# Reading a nanobody interface, one swap at a time

## The target and its site

The target is a DUF3768 domain-containing protein from Caulobacteraceae, a member of a family named for having no assigned function. The binder is a nanobody, a single antibody domain that reaches its target mostly through three loops, CDR1, CDR2 and CDR3. Every structure and outcome described here was computed, not measured, and no experiment has yet tested any of them.

Target sequence: MSPSITTRYRISDLNDAFRKVGPVSGQWMLTRGVADQGAVFVALATRAVQSYDRFRPEDDPYGEHDFGSFHLAGQKLFWKIDYYDSSLSYGSENPADPNVTRRVITIMLASEY

Starting nanobody: QVQLQQSGGGLVQAGGSLRLSCAASGRILRVYRSGWFRQAPGKEREFVGGIQDISGATTYADSVRGRFTISRDDAKATVYLQMNSLKPEDTAVYYCATLVFVRVNGETESYTIWGQGTQVTVSS

The two are predicted to dock like this:
């Protein structure tokens, strides 16, 4: 009987890997405000999120790389990663364990908050 | 102006429990995430644990996992750190940090706001 092995990852590494892969159905969400800007805007916003690296202490004090803001075409946007369980119904029991965590990224206009 | 007011803390014997509170006040549109850090004398500030607003997911430093629990009371705009099975090495100044959204001059801005700190001392 092989022992159970728990792999511990840095949450920031998991979040970076997830974000850089780009859109995955059901795990990469756009708010209505972002979607209504049109396909070119959405494509540019998506690429801005994938390449995002501006994690500063004032915006990322936890070091998880789960939130950011940027400007595109004169509009301020936010993006965030939420950690859910496999059913997408409740928060993950352990966000550092990708086997029990489903990440969902959302891109939104700042004005929608 | 947005402020975080911490309360709780104090002196407790090893094995005991304390609950720290971090209450937000001011013109806040939404809290995105909250969490706790601590700094012992002569050491760098270290992450203790955090909670996401929407998912409710919590994360904890390995040194406190299983002993500390983070929770929220949205009606009071307050985040709690329940600390059980306290050890002398938990002695530190504890800080809450909260990422909030506020309206500034017609625009939504995000800020991380820090509490003033509260001393926790665990005697053996």

Residues are numbered sequentially along each chain as shown. The site on the target mixes greasy and charged surface. Its strands supply Phe67, Lys76, Phe78 and the run from Lys80 to Tyr84. Loops add Asp60, Pro61, Tyr62, Glu64, Asp66, the stretch from Tyr90 to Pro95, and Tyr113. Helices contribute Ile11, Glu58, Asp59, Ala110 and Glu112.

In the starting model, the binder's CDR1 faced the acidic pair Glu64 and Asp66, CDR2 ran beside Tyr83, Tyr84 and Gly91, and CDR3 lay over Phe67 and Phe78. Each variant below is compared with the working design, meaning the best one so far.

## CDR1 position 33 and its CDR2 neighbours

The first variant put phenylalanine in place of Arg33 and leucine in place of Gln52. It was far inferior by the score, so the starting nanobody remained the working design. Arg33, in CDR1, had packed against the target's Tyr62 and formed salt bridges with Glu64 and Asp66. Gln52, in CDR2, had hydrogen-bonded to the backbone of Ile81 and Tyr83. The variant's predicted placement was too uncertain to compare contacts, but both swaps removed polar groups from polar surroundings, which probably hurt.

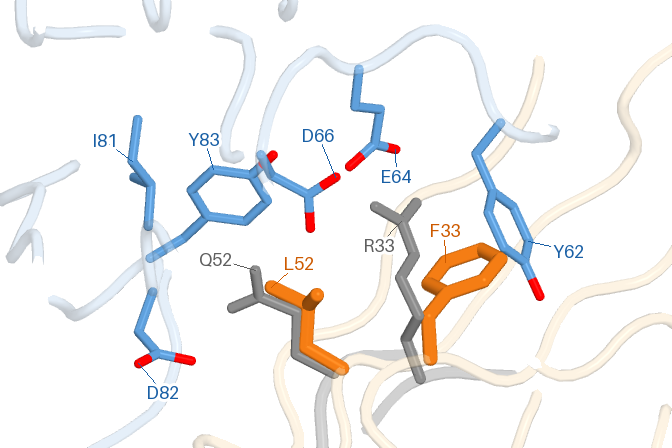
Phenylalanine in place of Arg33 and leucine in place of Gln52, with old side chains gray, new ones orange and target residues, including Tyr62, Glu64, Asp66 and Tyr83, blue. Throughout, dashed lines are the polar contacts of just the one model drawn; some don't hold up in repeat predictions, and the text doesn't count them.

Next came asparagine in place of Arg33, together with glutamate in place of Thr58. Predicted affinity fell sharply, and the working design stood. Thr58, in CDR2, had only brushed the target's Pro95, whereas Arg33 held two salt bridges. Again the model gave no reliable placement. Asparagine is polar but uncharged, so it could not have replaced those salt bridges; the share of blame due to Glu58 is unknown.

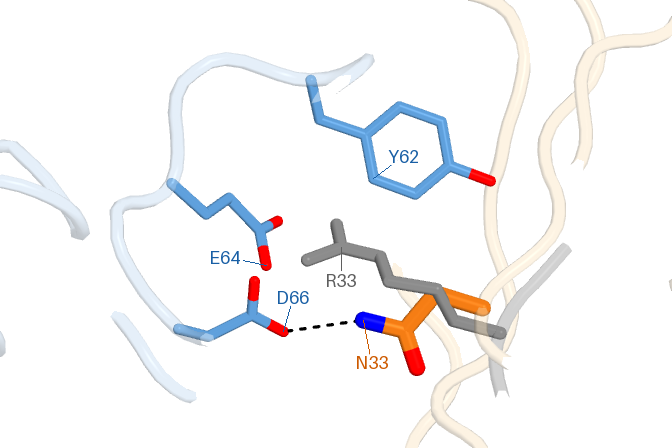
Asparagine in place of Arg33, near the target's Tyr62, Glu64 and Asp66.

The following variant carried lysine in place of Arg33 and leucine in place of Ile54. It was superior by the score and became the working design. Lys33 kept everything Arg33 had: packing on the target's Tyr62 and salt bridges with Glu64 and Asp66. Leu54, in CDR2, stayed at the fringe near Lys80, Asp82 and Tyr84, just as isoleucine had. Thr59 even lost its contacts with Glu64 and Pro95. The contacts therefore do not explain the gain, and the two swaps cannot be separated.

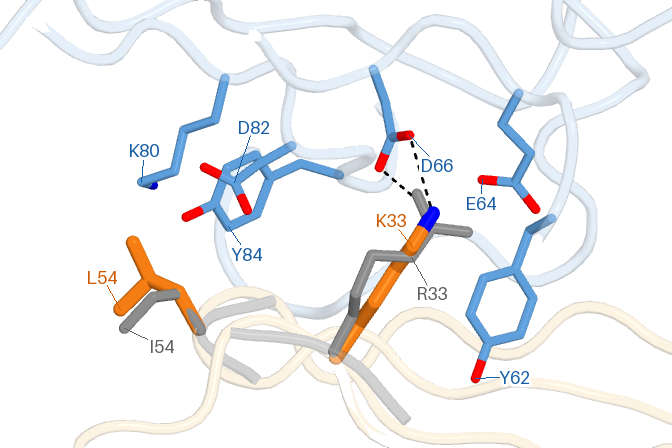
Lysine in place of Arg33 and leucine in place of Ile54, with the target's Tyr62, Glu64, Asp66, Lys80, Asp82 and Tyr84.

## The CDR2 turn, the CDR1 tip and the far end of CDR3

Aspartate in place of Ser55 was then combined with histidine in place of Thr112. The pair was far inferior by the score and was not carried forward. Ser55, in CDR2, had bonded through its side chain to the backbone of the target's Tyr83, packed on Tyr84 and shared a backbone hydrogen bond with Gly91. Asp55 kept none of this and sat against Tyr90 instead. At the end of CDR3, Thr112 had bonded to the backbone of Glu58 and packed on Pro61; His112 packed on Asp59 and Pro61 without a hydrogen bond. A larger, charged side chain may simply not suit serine's place, though this pair alone cannot show which swap did the harm.

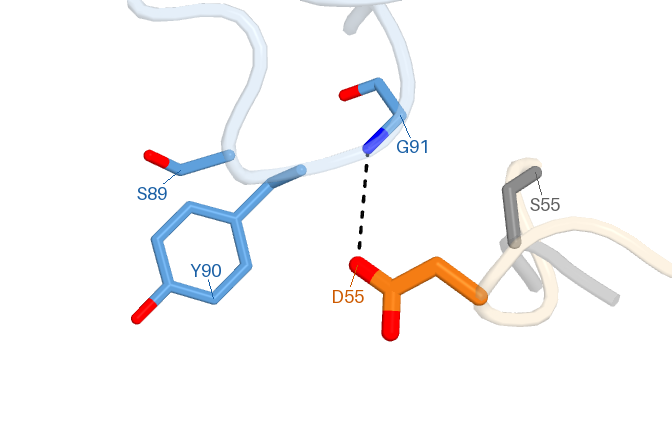
Aspartate in place of Ser55, with the target's Ser89, Tyr90 and Gly91 and the old binder laid onto the new pose.

Histidine in place of Tyr32 came with glutamine in place of Arg103. Predicted affinity rose, and the pair joined the working design. Tyr32, in CDR1, had hydrogen-bonded to Asp66 and to the backbone of Asp66 and Ile81 on the target. His32 kept the bond to Asp66 and the packing on Asp66, Phe67 and Lys80, but lost the backbone bonds. Arg103, in CDR3, had only grazed Tyr113, and Gln103 made no lasting contact. Gln52 picked up a hydrogen bond to Asp66, but this hardly accounts for the improvement, and neither swap can claim it alone.

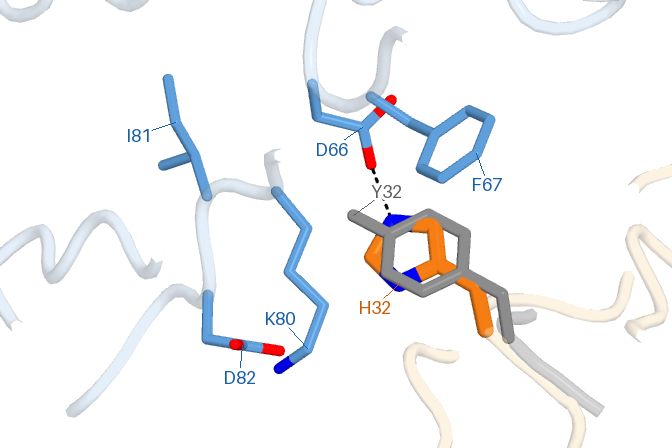
Histidine in place of Tyr32, with the target's Asp66, Phe67, Lys80, Ile81 and Asp82.

Phenylalanine in place of Leu29 was paired with tyrosine in place of Glu109. This variant was inferior by the score, and the working design was kept. Leu29, in CDR1, had been marginal, close to the target's Tyr113, and Phe29 found no stable partner. Glu109, in CDR3, had formed a salt bridge with Lys76; Tyr109 merely skimmed Lys76 and Phe78. Losing that charge pairing is the likeliest reason, though the swaps were not tested apart.

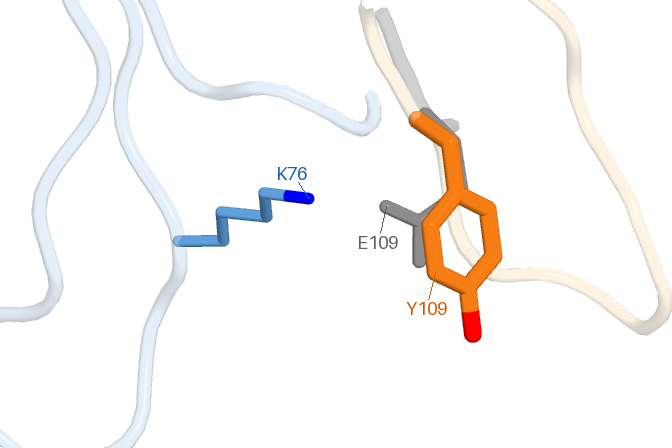
Tyrosine in place of Glu109, beside the target's Lys76.

Histidine in place of Thr112 was next tried by itself. It was superior by the score and entered the working design. Thr112 had bonded to the backbone of the target's Glu58 and packed on Pro61. His112 bonded instead to the backbone of Asp59 and packed on both Pro61 and Tyr62. Its larger aromatic ring probably offers more surface to these neighbours. The result also casts suspicion on Asp55 in the earlier pair, although the working design had changed in between.

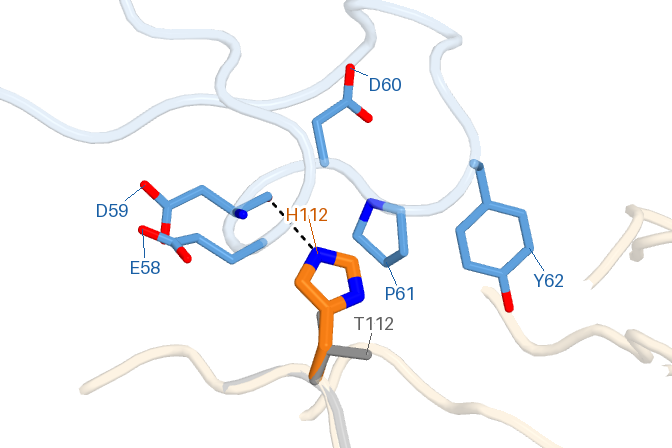
Histidine in place of Thr112, with the target's Glu58, Asp59, Asp60, Pro61 and Tyr62.

## The CDR1 edge and the CDR3 core

Alanine in place of Arg30 left the score about the same, so the working design did not change. Arg30, in CDR1, had packed on the target's Tyr113 and hydrogen-bonded to its backbone. Ala30 did neither. Those contacts, although visible in the model, seem to add little to predicted affinity.

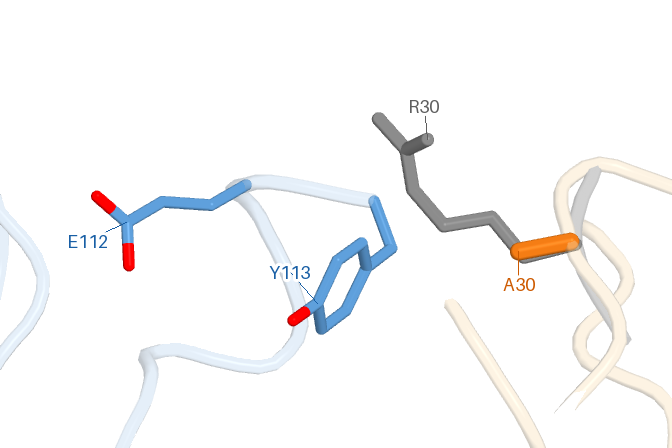
Alanine in place of Arg30, near the target's Glu112 and Tyr113.

Arginine in place of Lys33 was joined by leucine in place of Phe101. Predicted affinity fell, and lysine and phenylalanine stayed. Arg33 still packed on the target's Tyr62 and paired with Asp66, but its salt bridge with Glu64 was gone. In CDR3, Phe101 had packed on Phe67, Phe78 and Tyr113; Leu101 no longer reached Phe67. Thr59 regained contacts with Glu64 and Pro95, evidently not enough to compensate. Leucine's smaller, non-aromatic side chain may fill this greasy patch less well, but Arg33 could share the blame.

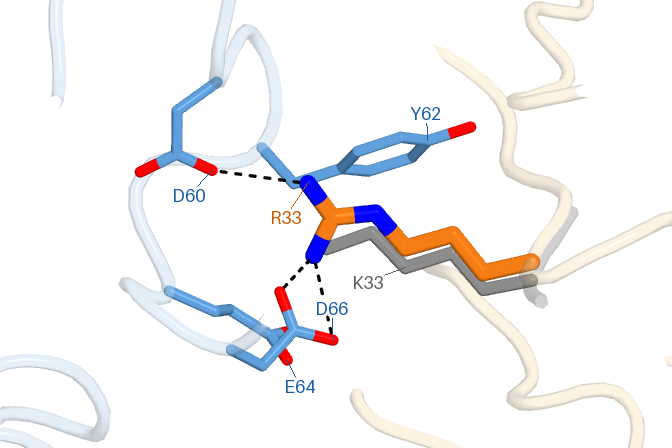
Arginine in place of Lys33, with the target's Asp60, Tyr62, Glu64 and Asp66.

Another variant placed phenylalanine at Ser55 and valine at Phe101. It was far inferior by the score and was dropped. Phe55 packed on the target's Tyr84 and Tyr90 but lost serine's hydrogen bond to the backbone of Tyr83 and the backbone pairing with Gly91. Val101 touched only Tyr113, giving up Phe67 and Phe78. His32 gained contacts with Phe67 and Tyr113, yet the loss was still large. Both swaps changed side-chain size considerably, which probably disturbed the fit, in proportions that remain unknown.

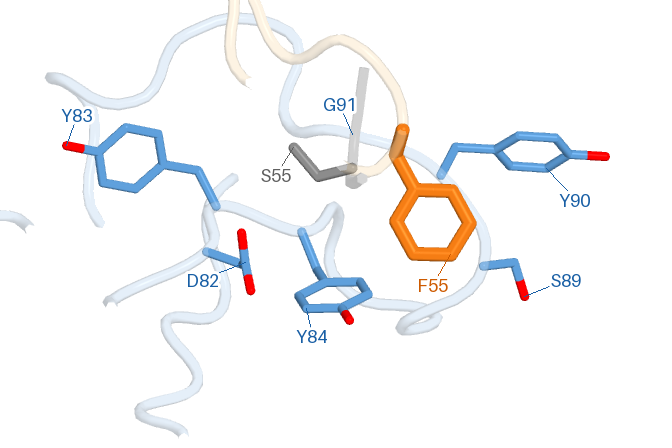
Phenylalanine in place of Ser55, with the target's Asp82, Tyr83, Tyr84, Ser89, Tyr90 and Gly91.

Isoleucine in place of Arg30 was inferior by the score, and Arg30 stayed. Like alanine, Ile30 had no lasting contact with the target, so the bond and packing at Tyr113 were lost. Nearby, His32 gained packing on Phe67 while Ala57 lost Ser92. These contacts do not say why isoleucine should fare worse than alanine.

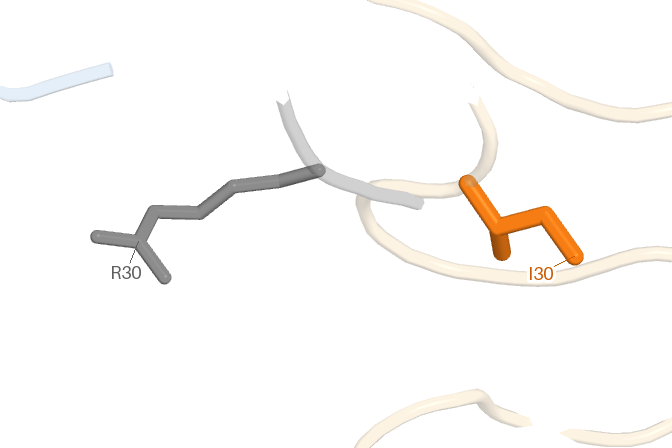
Isoleucine in place of Arg30, with the old binder laid onto the new pose and no target residue close enough to be drawn.

Valine in place of Thr108 scored level with the working design, which was retained. Thr108, in CDR3, had bonded through its backbone to the target's Lys76 and through its side chain to the backbone of Ala110, while packing on Phe78 and Ala110. Val108 lost only the side-chain bond. Valine is close to threonine in size, which may be why the packing survived.

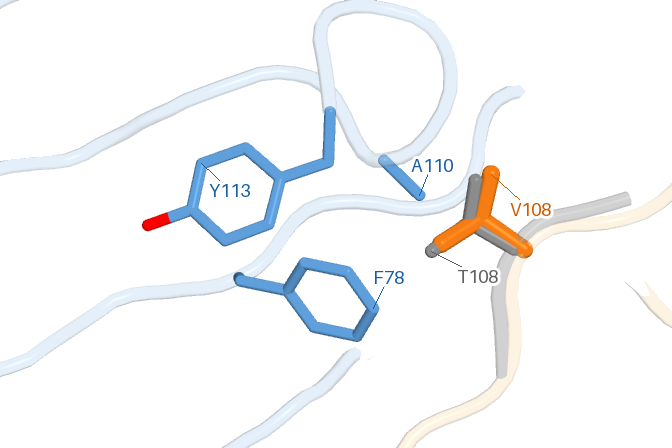
Valine in place of Thr108, with the target's Phe78, Ala110 and Tyr113.

## Tight spots along the loops

Arginine in place of Leu29 was combined with proline in place of Ala57. The variant was far inferior by the score, and the working design stood. Leu29 was marginal, but Ala57, in CDR2, had packed on the target's Tyr83, Gly91 and Ser92. No dependable placement emerged for the variant. Proline's rigidity may have disturbed the loop, though Arg29 cannot be cleared.

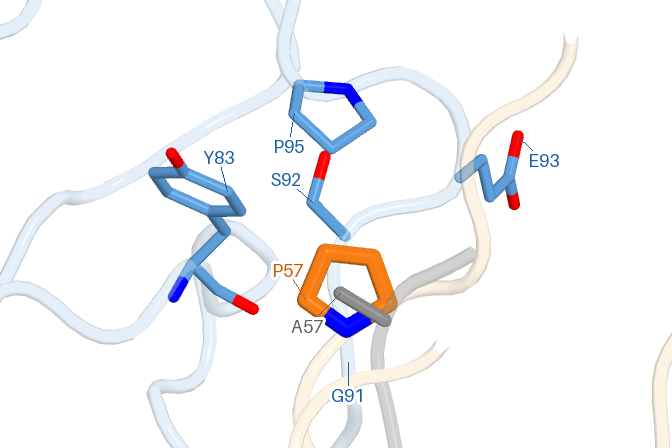
Proline in place of Ala57, with the target's Tyr83, Gly91, Ser92, Glu93 and Pro95 and the variant laid onto the earlier design's pose.

Valine in place of Arg30 made no real difference to the score, and the working design was kept. Val30 lost the contacts with the target's Tyr113. Around it, Val31 and His32 gained packing on Phe67, while Phe101 lost its own. These changes may roughly cancel.

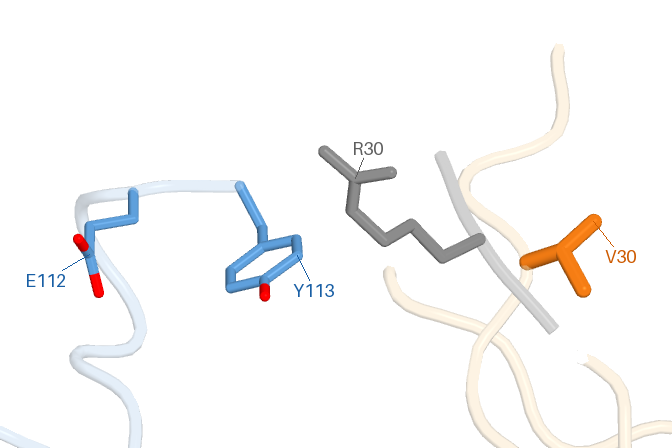
Valine in place of Arg30, near the target's Glu112 and Tyr113.

Valine in place of Leu99 made predicted affinity fall sharply, so leucine stayed. Leu99, in CDR3, had packed on the target's Phe67; Val99 packed on Tyr62 instead, and His112 lost its own contact with Tyr62. Valine is shorter by one carbon, probably enough to leave the contact with Phe67 unfilled.

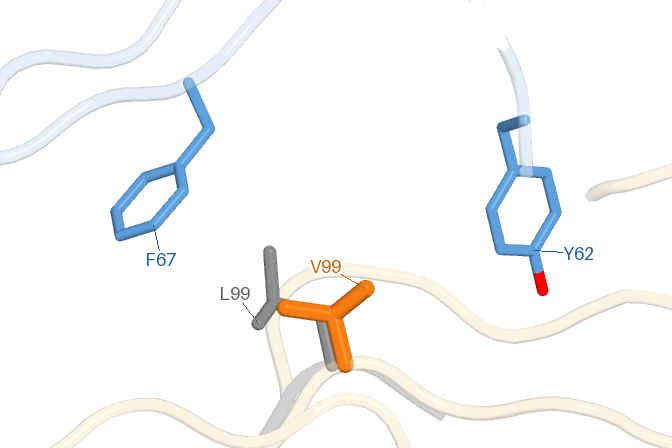
Valine in place of Leu99, with the target's Tyr62 and Phe67.

Tyrosine in place of Leu54 was tried with alanine in place of Ser55. The pair was inferior by the score and was set aside. Tyr54 gained packing on the target's Tyr84, and Ala55 kept its backbone bond with Gly91. What disappeared was serine's side-chain bond to the backbone of Tyr83, a plausible cause, although Tyr54 may have contributed.

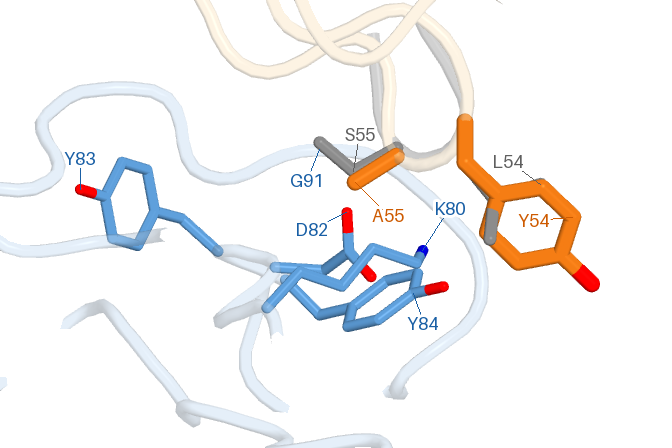
Tyrosine in place of Leu54 and alanine in place of Ser55, with the target's Lys80, Asp82, Tyr83, Tyr84 and Gly91.

Isoleucine in place of Ser34 accompanied leucine in place of Gln52. This variant was far inferior by the score, leaving the working design unchanged. Ser34, in CDR1, had barely met the target's Tyr62, while Gln52 bonded to the backbone of Ile81 and Tyr83 and packed on Asp82 and Tyr83. The predicted placement was again unreliable. Leucine cannot make glutamine's side-chain hydrogen bonds, a likely part of the problem, but the bulkier Ile34 may matter too.

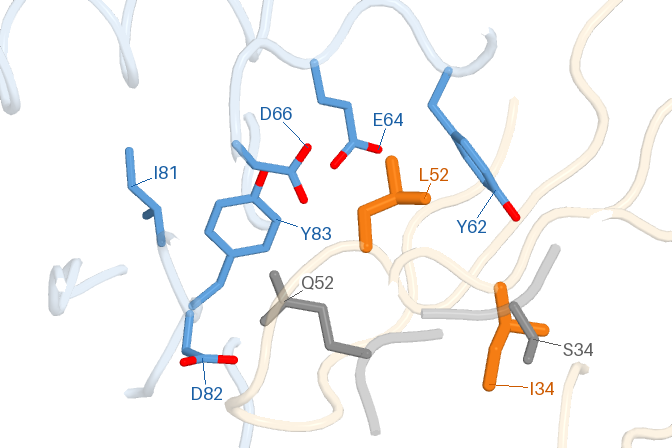
Isoleucine in place of Ser34 and leucine in place of Gln52, with the target's Tyr62, Glu64, Asp66, Ile81, Asp82 and Tyr83.

## The best design

The overall best was the working design that took in His112. It differs from the start by His32, Lys33, Leu54, Gln103 and His112, and it was far superior to it by the score.

Best nanobody: QVQLQQSGGGLVQAGGSLRLSCAASGRILRVHKSGWFRQAPGKEREFVGGIQDLSGATTYADSVRGRFTISRDDAKATVYLQMNSLKPEDTAVYYCATLVFVQVNGETESYHIWGQGTQVTVSS

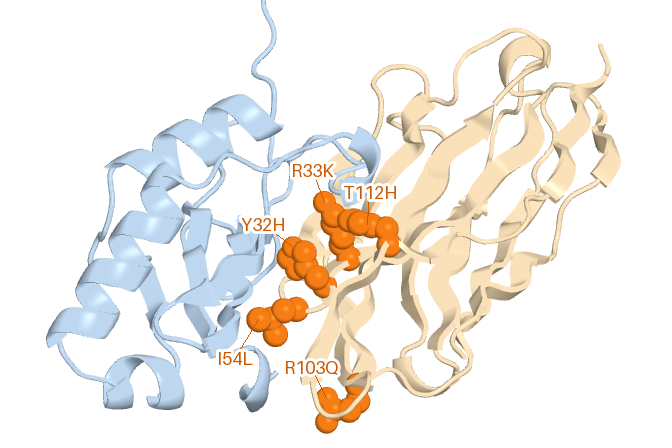
The whole complex, with the target pale blue, the binder pale orange and the side chains that differ from the start shown as orange spheres.

## What this target wants from a binder

The predictions favor a positive charge at binder position 33, facing the target's Glu64 and Asp66. Lysine served best, though its advantage over arginine was never isolated. Position 52 favors glutamine, which can bond to the backbone of Ile81 and Tyr83; leucine there appeared in two failed pairs. Position 55 favors small, polar serine, since aspartate, phenylalanine and alanine all came in losing pairs.

In CDR3, the clearest lessons come from single swaps: keep leucine at 99, against Phe67, and use histidine at 112, beside Pro61 and Tyr62. Phenylalanine at 101 and glutamate at 109, opposite Lys76, also look worth keeping, on evidence from pairs. Histidine at 32 belongs to a successful pair, so its own value is unsettled.

Positions 30 and 108 look more forgiving: alanine and valine held level at 30, though isoleucine did not, and valine held level at 108. What to avoid, on these predictions, is losing charge at 33, trimming the greasy side chains at 99 and 101, enlarging 55, or, more tentatively, putting proline at 57.